The target is a bacterial DUF2442 domain-containing protein.

Target sequence: MFYKVRDVKPCSNYELLVSFMNGETKLYAVAPLFRKWKPFEMLQSTKGLFEQVKVDAGGYGISWNDEIDLSCNELYHNGVPAR

Starting minibinder sequence: NSVDAEQAEALQAIILEGDEKLFKEMVAKLEKMSEFSIISKIEKALTAVAEENGVSSEKVEKLHKKFVAGLAKGESVSAALRILIEEMREAIEQ

Computed backbone of the complex, before any changes:
């Protein structure tokens, strides 16, 4: 089953509230990626960039720009259920 | 993002038609990206092609993990992508 994204809402502390087309909602923490993937550091250092996240066409992921993006599978498998 | 949709369309044409020119163009574009971006963009494109062609998410996950492992071991983008394309074509033809 493909876990396509329906909607993404940027929240405090570099968390994302991700709604999936299957009806599930998960909270995904972006902060751990700052140390793993250098392009993600721009989300901290560029004011307003984190909040500009958008769902990709077809829901196959989300993007802040061409260099910073996450797949729907990453969001689903490494997100935690939101109440 | 129009770039992600264009990559999915190109990948599908390469898989179904074996277009060597499109393959080389895709490799050239990917080689200009960071490894993280390559991994993410290929996963999104592969997922889109798989949904369109009835390939299971379990197969996509397996192929993508193999692609990532290949890059981590030092395989070229060209070599890793060629394996992914061949296996995806086989999966579609089943």
């Amino acid at each position: 089953m493909f876990y396509k994204v329906r909607d993404v809402k940027p929240c405090s502390n570099y968390e994302l509230l991700v709604s999936f087309m299957n009806g599930e909602t998960k909270l995904y923490a972006v902060a751990p990626l700052f140390r793993k993937w250098k392009p993600f550091e721009m989300l901290q250092s560029t004011k307003g960039l984190f909040e500009q996240v958008k769902v990709d066409a077809g829901g196959y992921g989300i993007s802040w720009n061409d260099e910073i993006d996450l797949s729907c599978n990453e969001l689903y498998h490494n997100g935690v259920p939101a109440r | 993002n129009s770039v992600d949709a264009e990559q999915a369309e190109a990948l599908q044409a390469i898989i179904l038609e074996g277009d060597e020119k499109l393959f080389k163009e895709m490799v050239a574009k990917l080689e200009k990206m960071s490894e993280f971006s390559i991994i993410s963009k290929i996963e999104k494109a592969l997922t889109a092609v798989a949904e369109e062609n009835g390939v299971s998410s379990e197969k996509v996950e397996k192929l993508h993990k193999k692609f990532v492992a290949g890059l981590a071991k030092g395989e070229s983008v060209s070599a890793a992508l060629r394996i992914l394309i061949e296996e995806m074509r086989e999966a579609i033809e089943q």

All structures and outcomes here are a model's predictions, and none has been measured in an experiment.

The first step makes the binder replacements E43T, E51F and E61H, and predicted binding is far weaker than for the starting design. Originally, Glu43 hydrogen-bonds to the target's Ser71 and Asn73, while Glu51 packs against target Phe2, forms a salt bridge with Lys4 and hydrogen-bonds to Tyr60. The variant cannot be placed reliably, perhaps because both carboxylates are gone, and it is dropped.

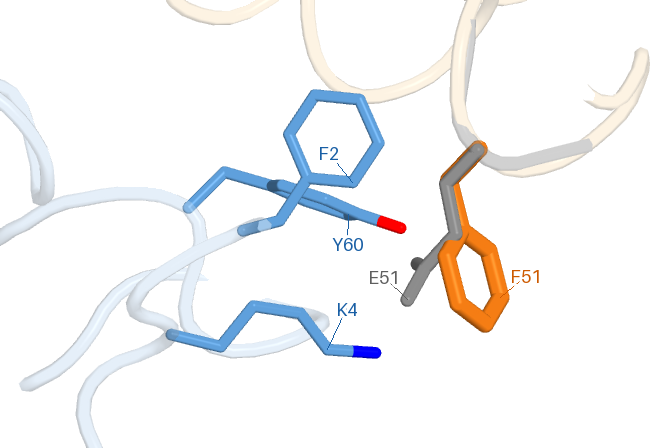
E51F is overlaid on the earlier pose near target Phe2, Lys4 and Tyr60, with the old side chain gray, the new one orange and target residues blue. Throughout, dashed lines are the polar contacts of just the one model drawn; a bond that most other predictions lack is treated as absent in the text.

With K41R, the modelled interaction gets weaker. Both side chains hydrogen-bond to the backbone of target Asp66, but only lysine forms a salt bridge with Asp69. The charge is unchanged, so geometry seems to matter, and the binder keeps Lys41.

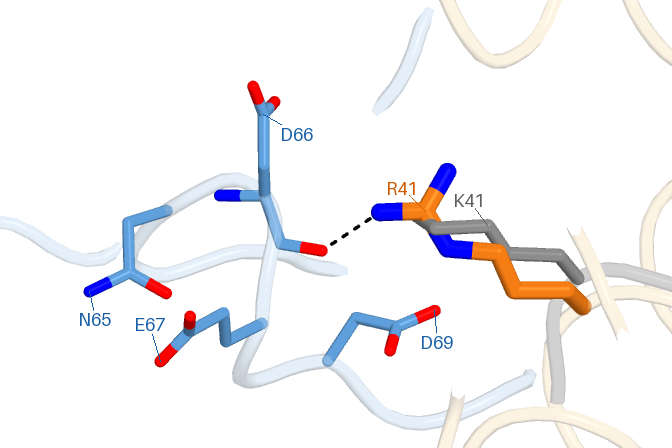
K41R is shown with target Asn65, Asp66, Glu67 and Asp69.

Combining E51A, E58Y and E61F makes the design far less likely to bind, by the model, and no dependable pose emerges. Binder Glu58 and Glu61 have no stable contacts to lose, so suspicion falls on Ala51, which is too short and nonpolar to do the glutamate's work.

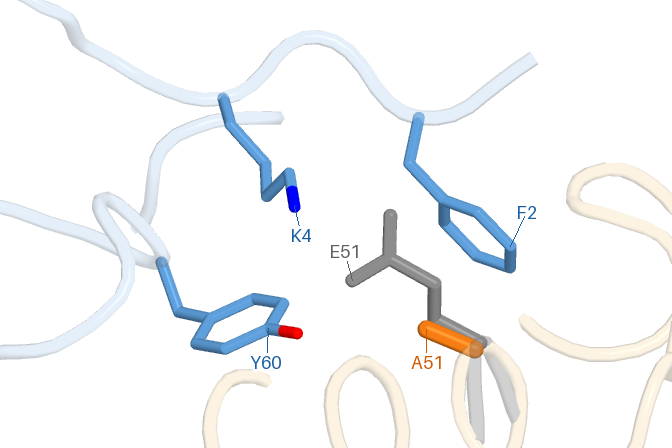
E51A is overlaid on the earlier pose beside target Phe2, Lys4 and Tyr60.

The single replacement E43L leaves predicted binding far weaker, with the binder's placement uncertain. Leucine's side chain cannot hydrogen-bond to target Ser71 or Asn73, which suggests that hydrophobic bulk is no substitute for a polar partner at this patch.

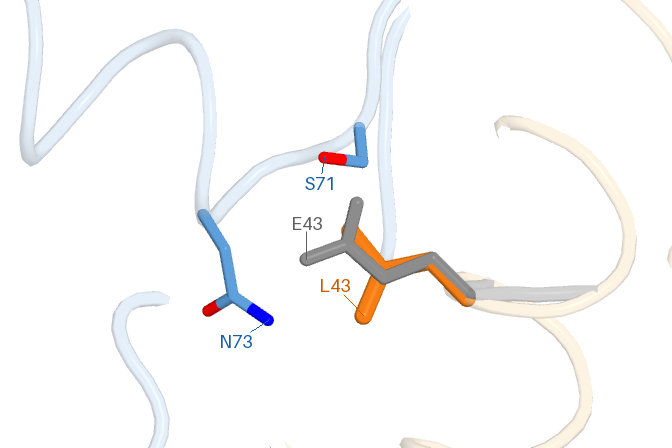
E43L is laid onto the earlier pose next to target Ser71 and Asn73.

Pairing Q7R with S40T makes predicted binding far stronger, and this becomes the best design so far. In helix 3, Ser40's hydrogen bond to target Asp69 gives way to Thr40 packing against Asp69 and Leu70, plausibly helped by the added methyl group. Neither residue at binder position 7 makes a lasting contact here, though the step does not separate the two replacements.

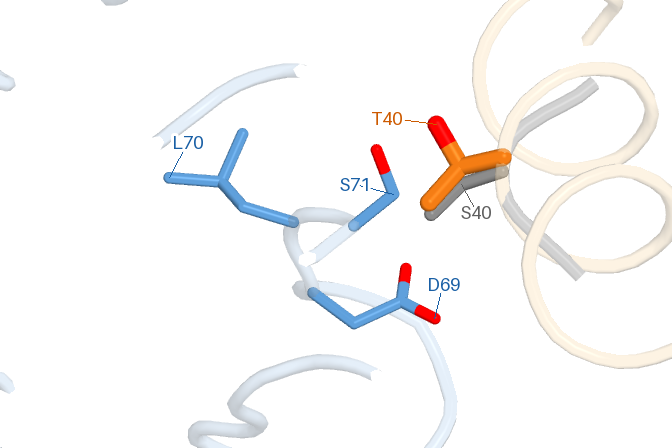
S40T is shown with target Asp69, Leu70 and Ser71.

Adding A48E makes the modelled interaction much weaker, so the binder keeps Ala48. Both residues rest against target Tyr60, and the contacts alone do not explain the loss. A long, charged side chain may be hard to accommodate beside that ring.

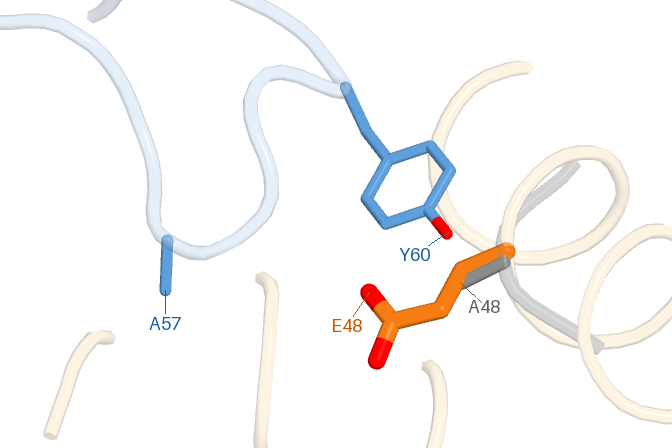
A48E appears beside target Ala57 and Tyr60.

The next step brings E43N, V60T and E61R, and the model finds binding far less likely, with no reliable pose. Asn43 removes the charge facing target Ser71 and Asn73, Thr60 adds polarity where valine lies against target Phe2, and Arg61 reverses a charge near target His77. Any of these could contribute, and none is kept.

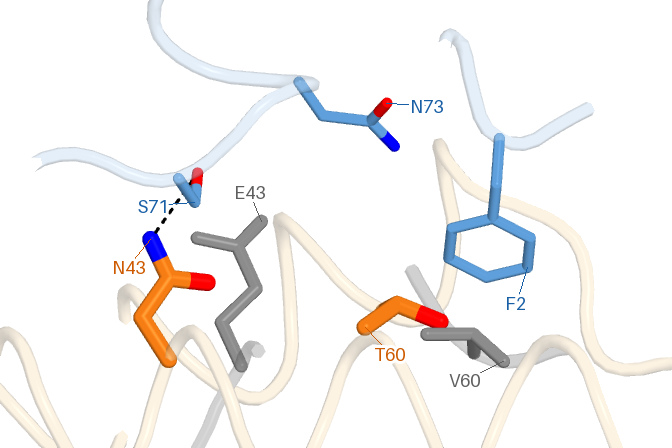
E43N and V60T are shown with target Phe2, Ser71 and Asn73.

With A50Q and E51Y, predicted binding is far weaker than for the best design so far. Tyr51 holds on to target Phe2 but loses Lys4 and Tyr60, while Gln50 trades alanine's packing against Phe2 for a glancing contact with target Met1. Binder Ser57 and Val60 also leave Phe2, suggesting that the larger residues disturb the fit around it.

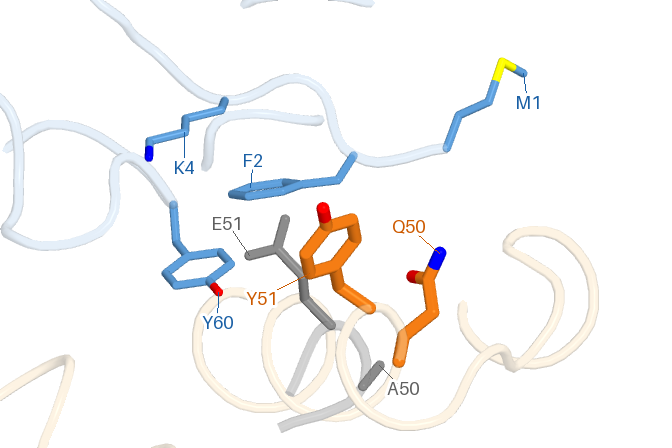
E51Y and A50Q appear with target Met1, Phe2, Lys4 and Tyr60.

Together, S34E, E43I and E51Q greatly weaken the modelled interaction and leave the pose unresolved. Binder Ser34 only grazes target Pro39, so the likelier causes are Ile43, which cannot hydrogen-bond to target Ser71 and Asn73, and Gln51, which cannot form a salt bridge with target Lys4.

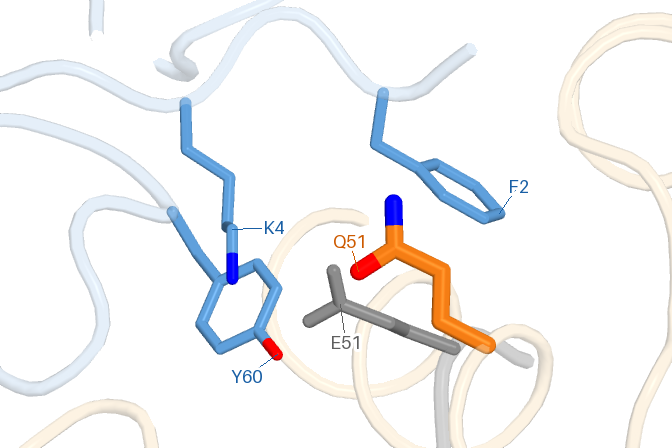
E51Q is laid onto the earlier pose with target Phe2, Lys4 and Tyr60.

D4S makes the design more likely to bind, by the model, and is carried forward. Asp4, in helix 1, sits close to the target's negatively charged Asp56 and Asp69, whereas neutral Ser4 merely brushes Asp56. Relief of repulsion is the probable benefit. Binder Lys41 also gains packing against target Asp69, and binder Lys44 against target Gly61.

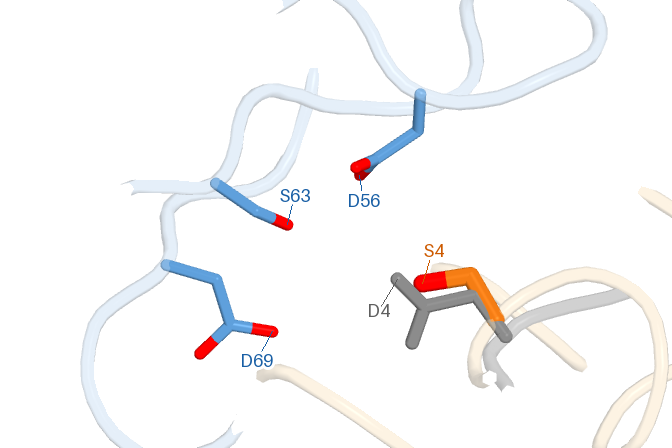
D4S is shown with target Asp56, Ser63 and Asp69.

When F36K joins E51L, predicted binding is much weaker, and both are discarded. Binder Phe36 nestles against the target's hydrophobic Trp37, Phe40 and Leu70, of which lysine retains only Trp37. Leu51 still meets target Phe2 and Tyr60 but lacks the salt bridge and hydrogen bond. Either loss could matter.

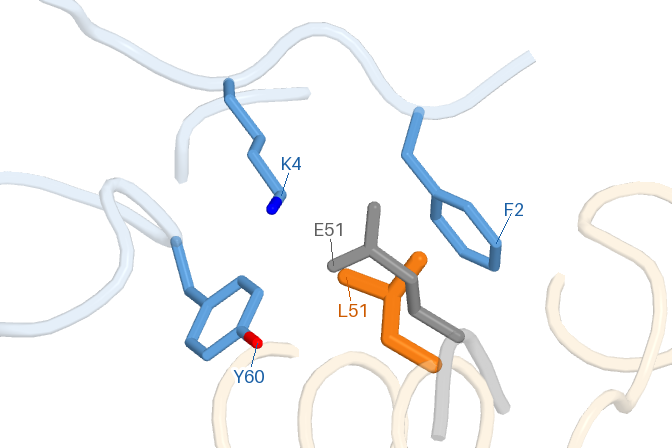
E51L appears beside target Phe2, Lys4 and Tyr60.

The pair F36Y and E51R makes binding far less likely in the model. Tyr36 gains a hydrogen bond to the backbone of target Asp69 but loses Leu70. Arg51 preserves the packing while putting a positive charge beside target Lys4, probably turning attraction into repulsion. New hydrogen bonds from binder Lys44 and Thr47 do not rescue the variant.

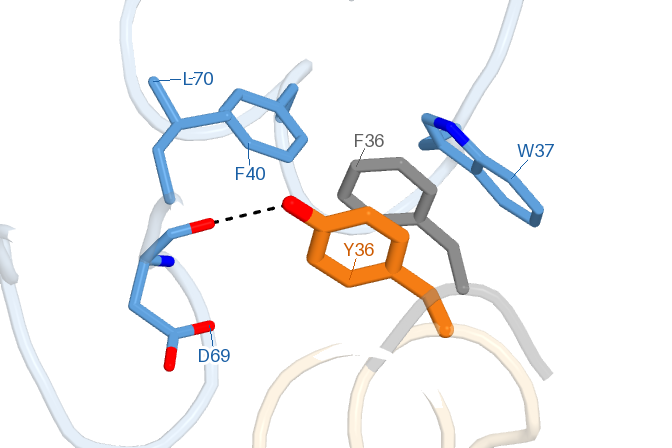
F36Y is shown with target Trp37, Phe40, Asp69 and Leu70.

With K44R, A48V and E51I, the modelled interaction gets far weaker and no trustworthy pose remains. In the best design so far, Lys44 forms salt bridges with target Asp56 and Asp69, and Ala48 lies against target Tyr60. Bulkier residues may fit these sites poorly, though losing binder Glu51 could be enough.

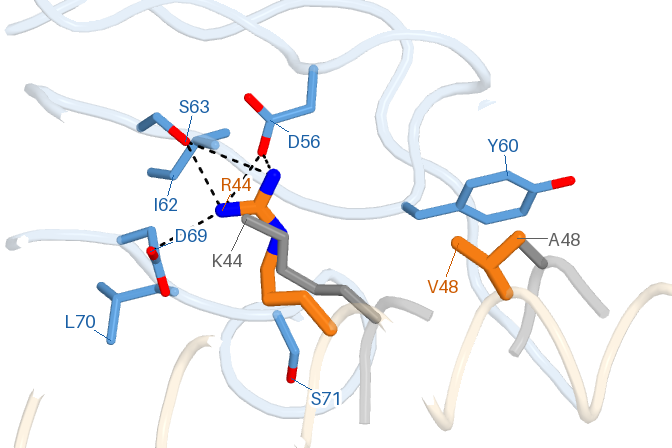
K44R and A48V appear with target Asp56, Tyr60, Ile62, Ser63, Asp69, Leu70 and Ser71.

S57M, in helix 4, leaves predicted binding about the same and is not adopted. Methionine gives up serine's hydrogen bond to the backbone of target Met1 but reaches Asn73. Binder Glu61 gains a hydrogen bond to target His77 while binder Val60 loses target Phe2, so the changes may cancel.

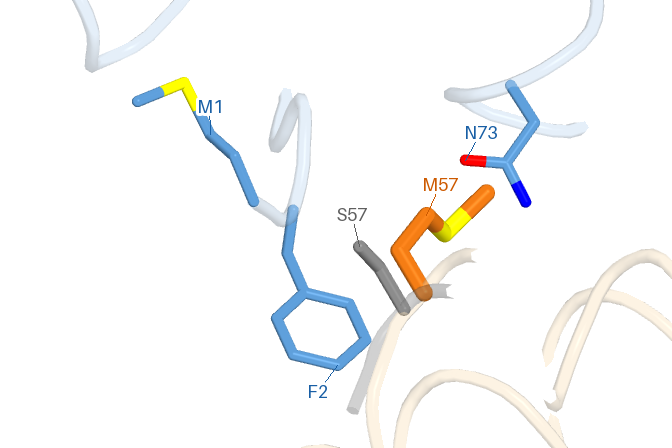
S57M is shown with target Met1, Phe2 and Asn73.

After S2D and A50G, the modelled interaction gets stronger, giving a new best design so far. Both positions lose contact: Asp2 no longer skims target Ala57, and Gly50 scarcely reaches target Phe2. Binder Glu61, however, now packs against target Asn73 and His77 and hydrogen-bonds to the latter, so the benefit may come from a small shift in how the binder sits.

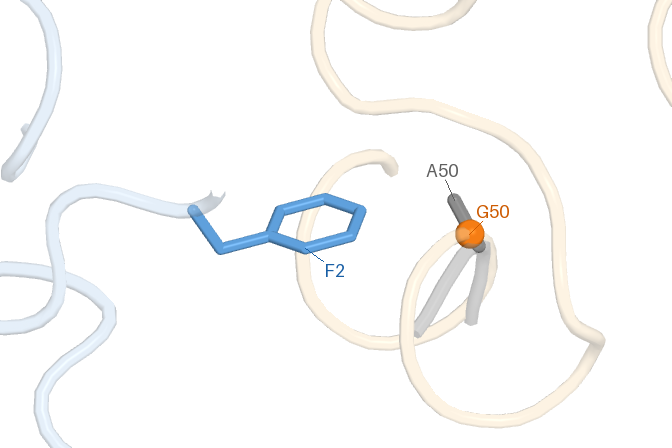
A50G appears beside target Phe2.

M33F with A72G is about as likely to bind, by the model, and the pair is set aside. Unlike methionine, Phe33 reaches from its loop to target Asp66 and Glu67, while binder position 72 stays out of contact. Binder Ser4 and Ser37 gain contacts and Glu61 loses its packing against target His77, so a broader interface brings no evident advantage here.

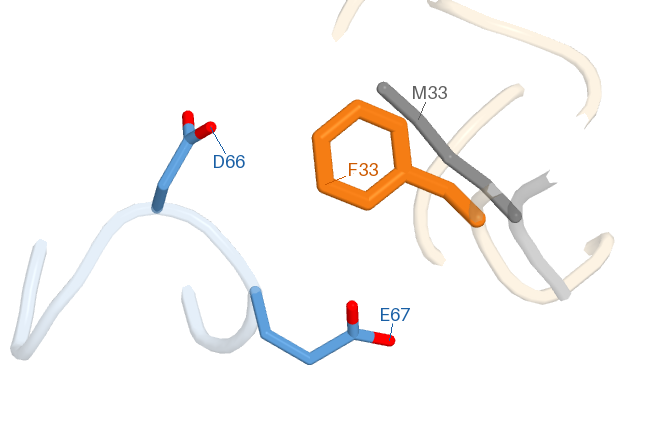
M33F is shown with target Asp66 and Glu67.

A step combining M26F, M33F and E43D makes predicted binding stronger, and all three are kept. The shorter Asp43 preserves the charge and the hydrogen bonds to target Ser71 and Asn73, and binder Thr47 now bonds to Asn73 too. Phe33 again lies against target Asp66 and Glu67, while Phe26 has no lasting target contact. No single replacement can take the credit.

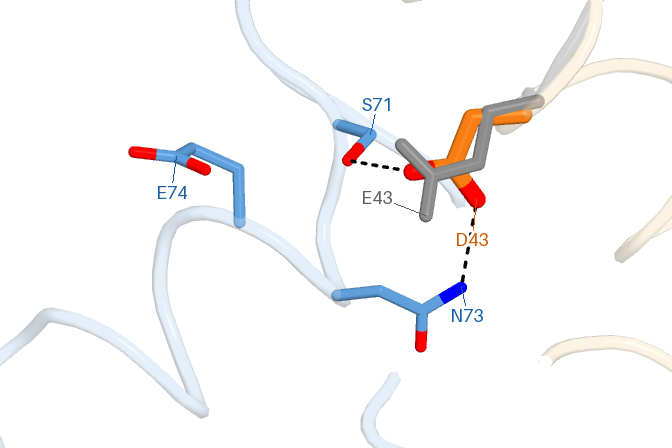
E43D appears with target Ser71, Asn73 and Glu74.

With F36L and D43N, the design is far less likely to bind, by the model. Neither new residue stays in contact with the target, and binder Thr47 and Glu61 lose their hydrogen bonds to target Asn73 and His77, respectively. The aromatic ring, the carboxylate or both appear necessary to seat the binder.

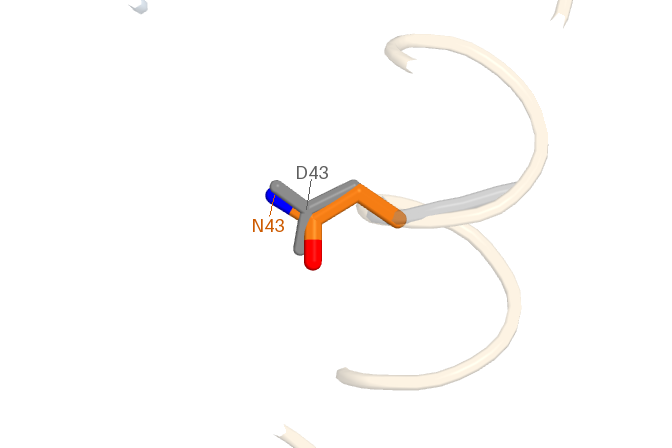
D43N is shown with the old binder laid onto the new pose and no target residue near enough to draw.

F33K and E58F leave the modelled interaction essentially unchanged and are not kept. Lys33 exchanges packing for salt bridges with the same target residues, Asp66 and Glu67, suggesting that either chemistry serves. Phe58 loses the glutamate's faint contact with target Met1, while binder Val60 packs against target Phe2.

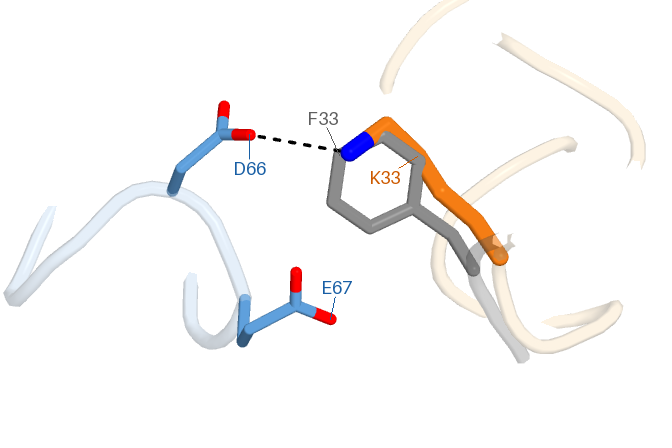
F33K appears beside target Asp66 and Glu67.

The best design overall carries S2D, D4S, Q7R, M26F, M33F, S40T, E43D and A50G. Its interface is confidently modelled, and its predicted binding is far stronger than at the start.

Final sequence: NDVSAERAEALQAIILEGDEKLFKEFVAKLEKFSEFSIITKIDKALTAVGEENGVSSEKVEKLHKKFVAGLAKGESVSAALRILIEEMREAIEQ

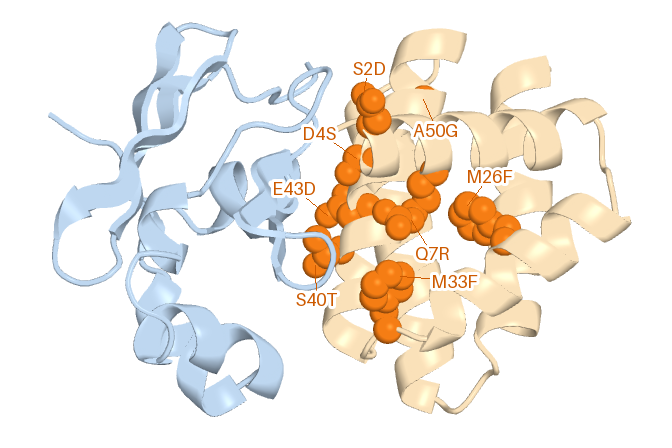
The whole final complex shows the target in pale blue and the binder in pale orange, with side chains that differ from the start as orange spheres.

The predictions favor an interface carried by the binder's helix 3. They prefer Phe36 against target Trp37, Phe40 and Leu70, Thr40 against Asp69 through Ser71, and a carboxylate at binder position 43 facing target Ser71 and Asn73. Around target Phe2 and Tyr60, they favor the binder's Thr47, a small Ala48 and Glu51, which also pairs with target Lys4. Every variant lacking Phe36 or Glu51 has far weaker predicted binding, although neither is ever replaced alone.

The target's acidic Asp56, Asp66 and Asp69 suit positive partners, supplied in the final binder by Lys41, Lys44 and Arg7. At the edges, polar Ser57 and Glu61 meet target Met1 and His77, and binder position 33 appears to accept phenylalanine or lysine. The predictions argue against aspartate at binder position 4, arginine at 41, an uncharged residue at 43 and glutamate at 48.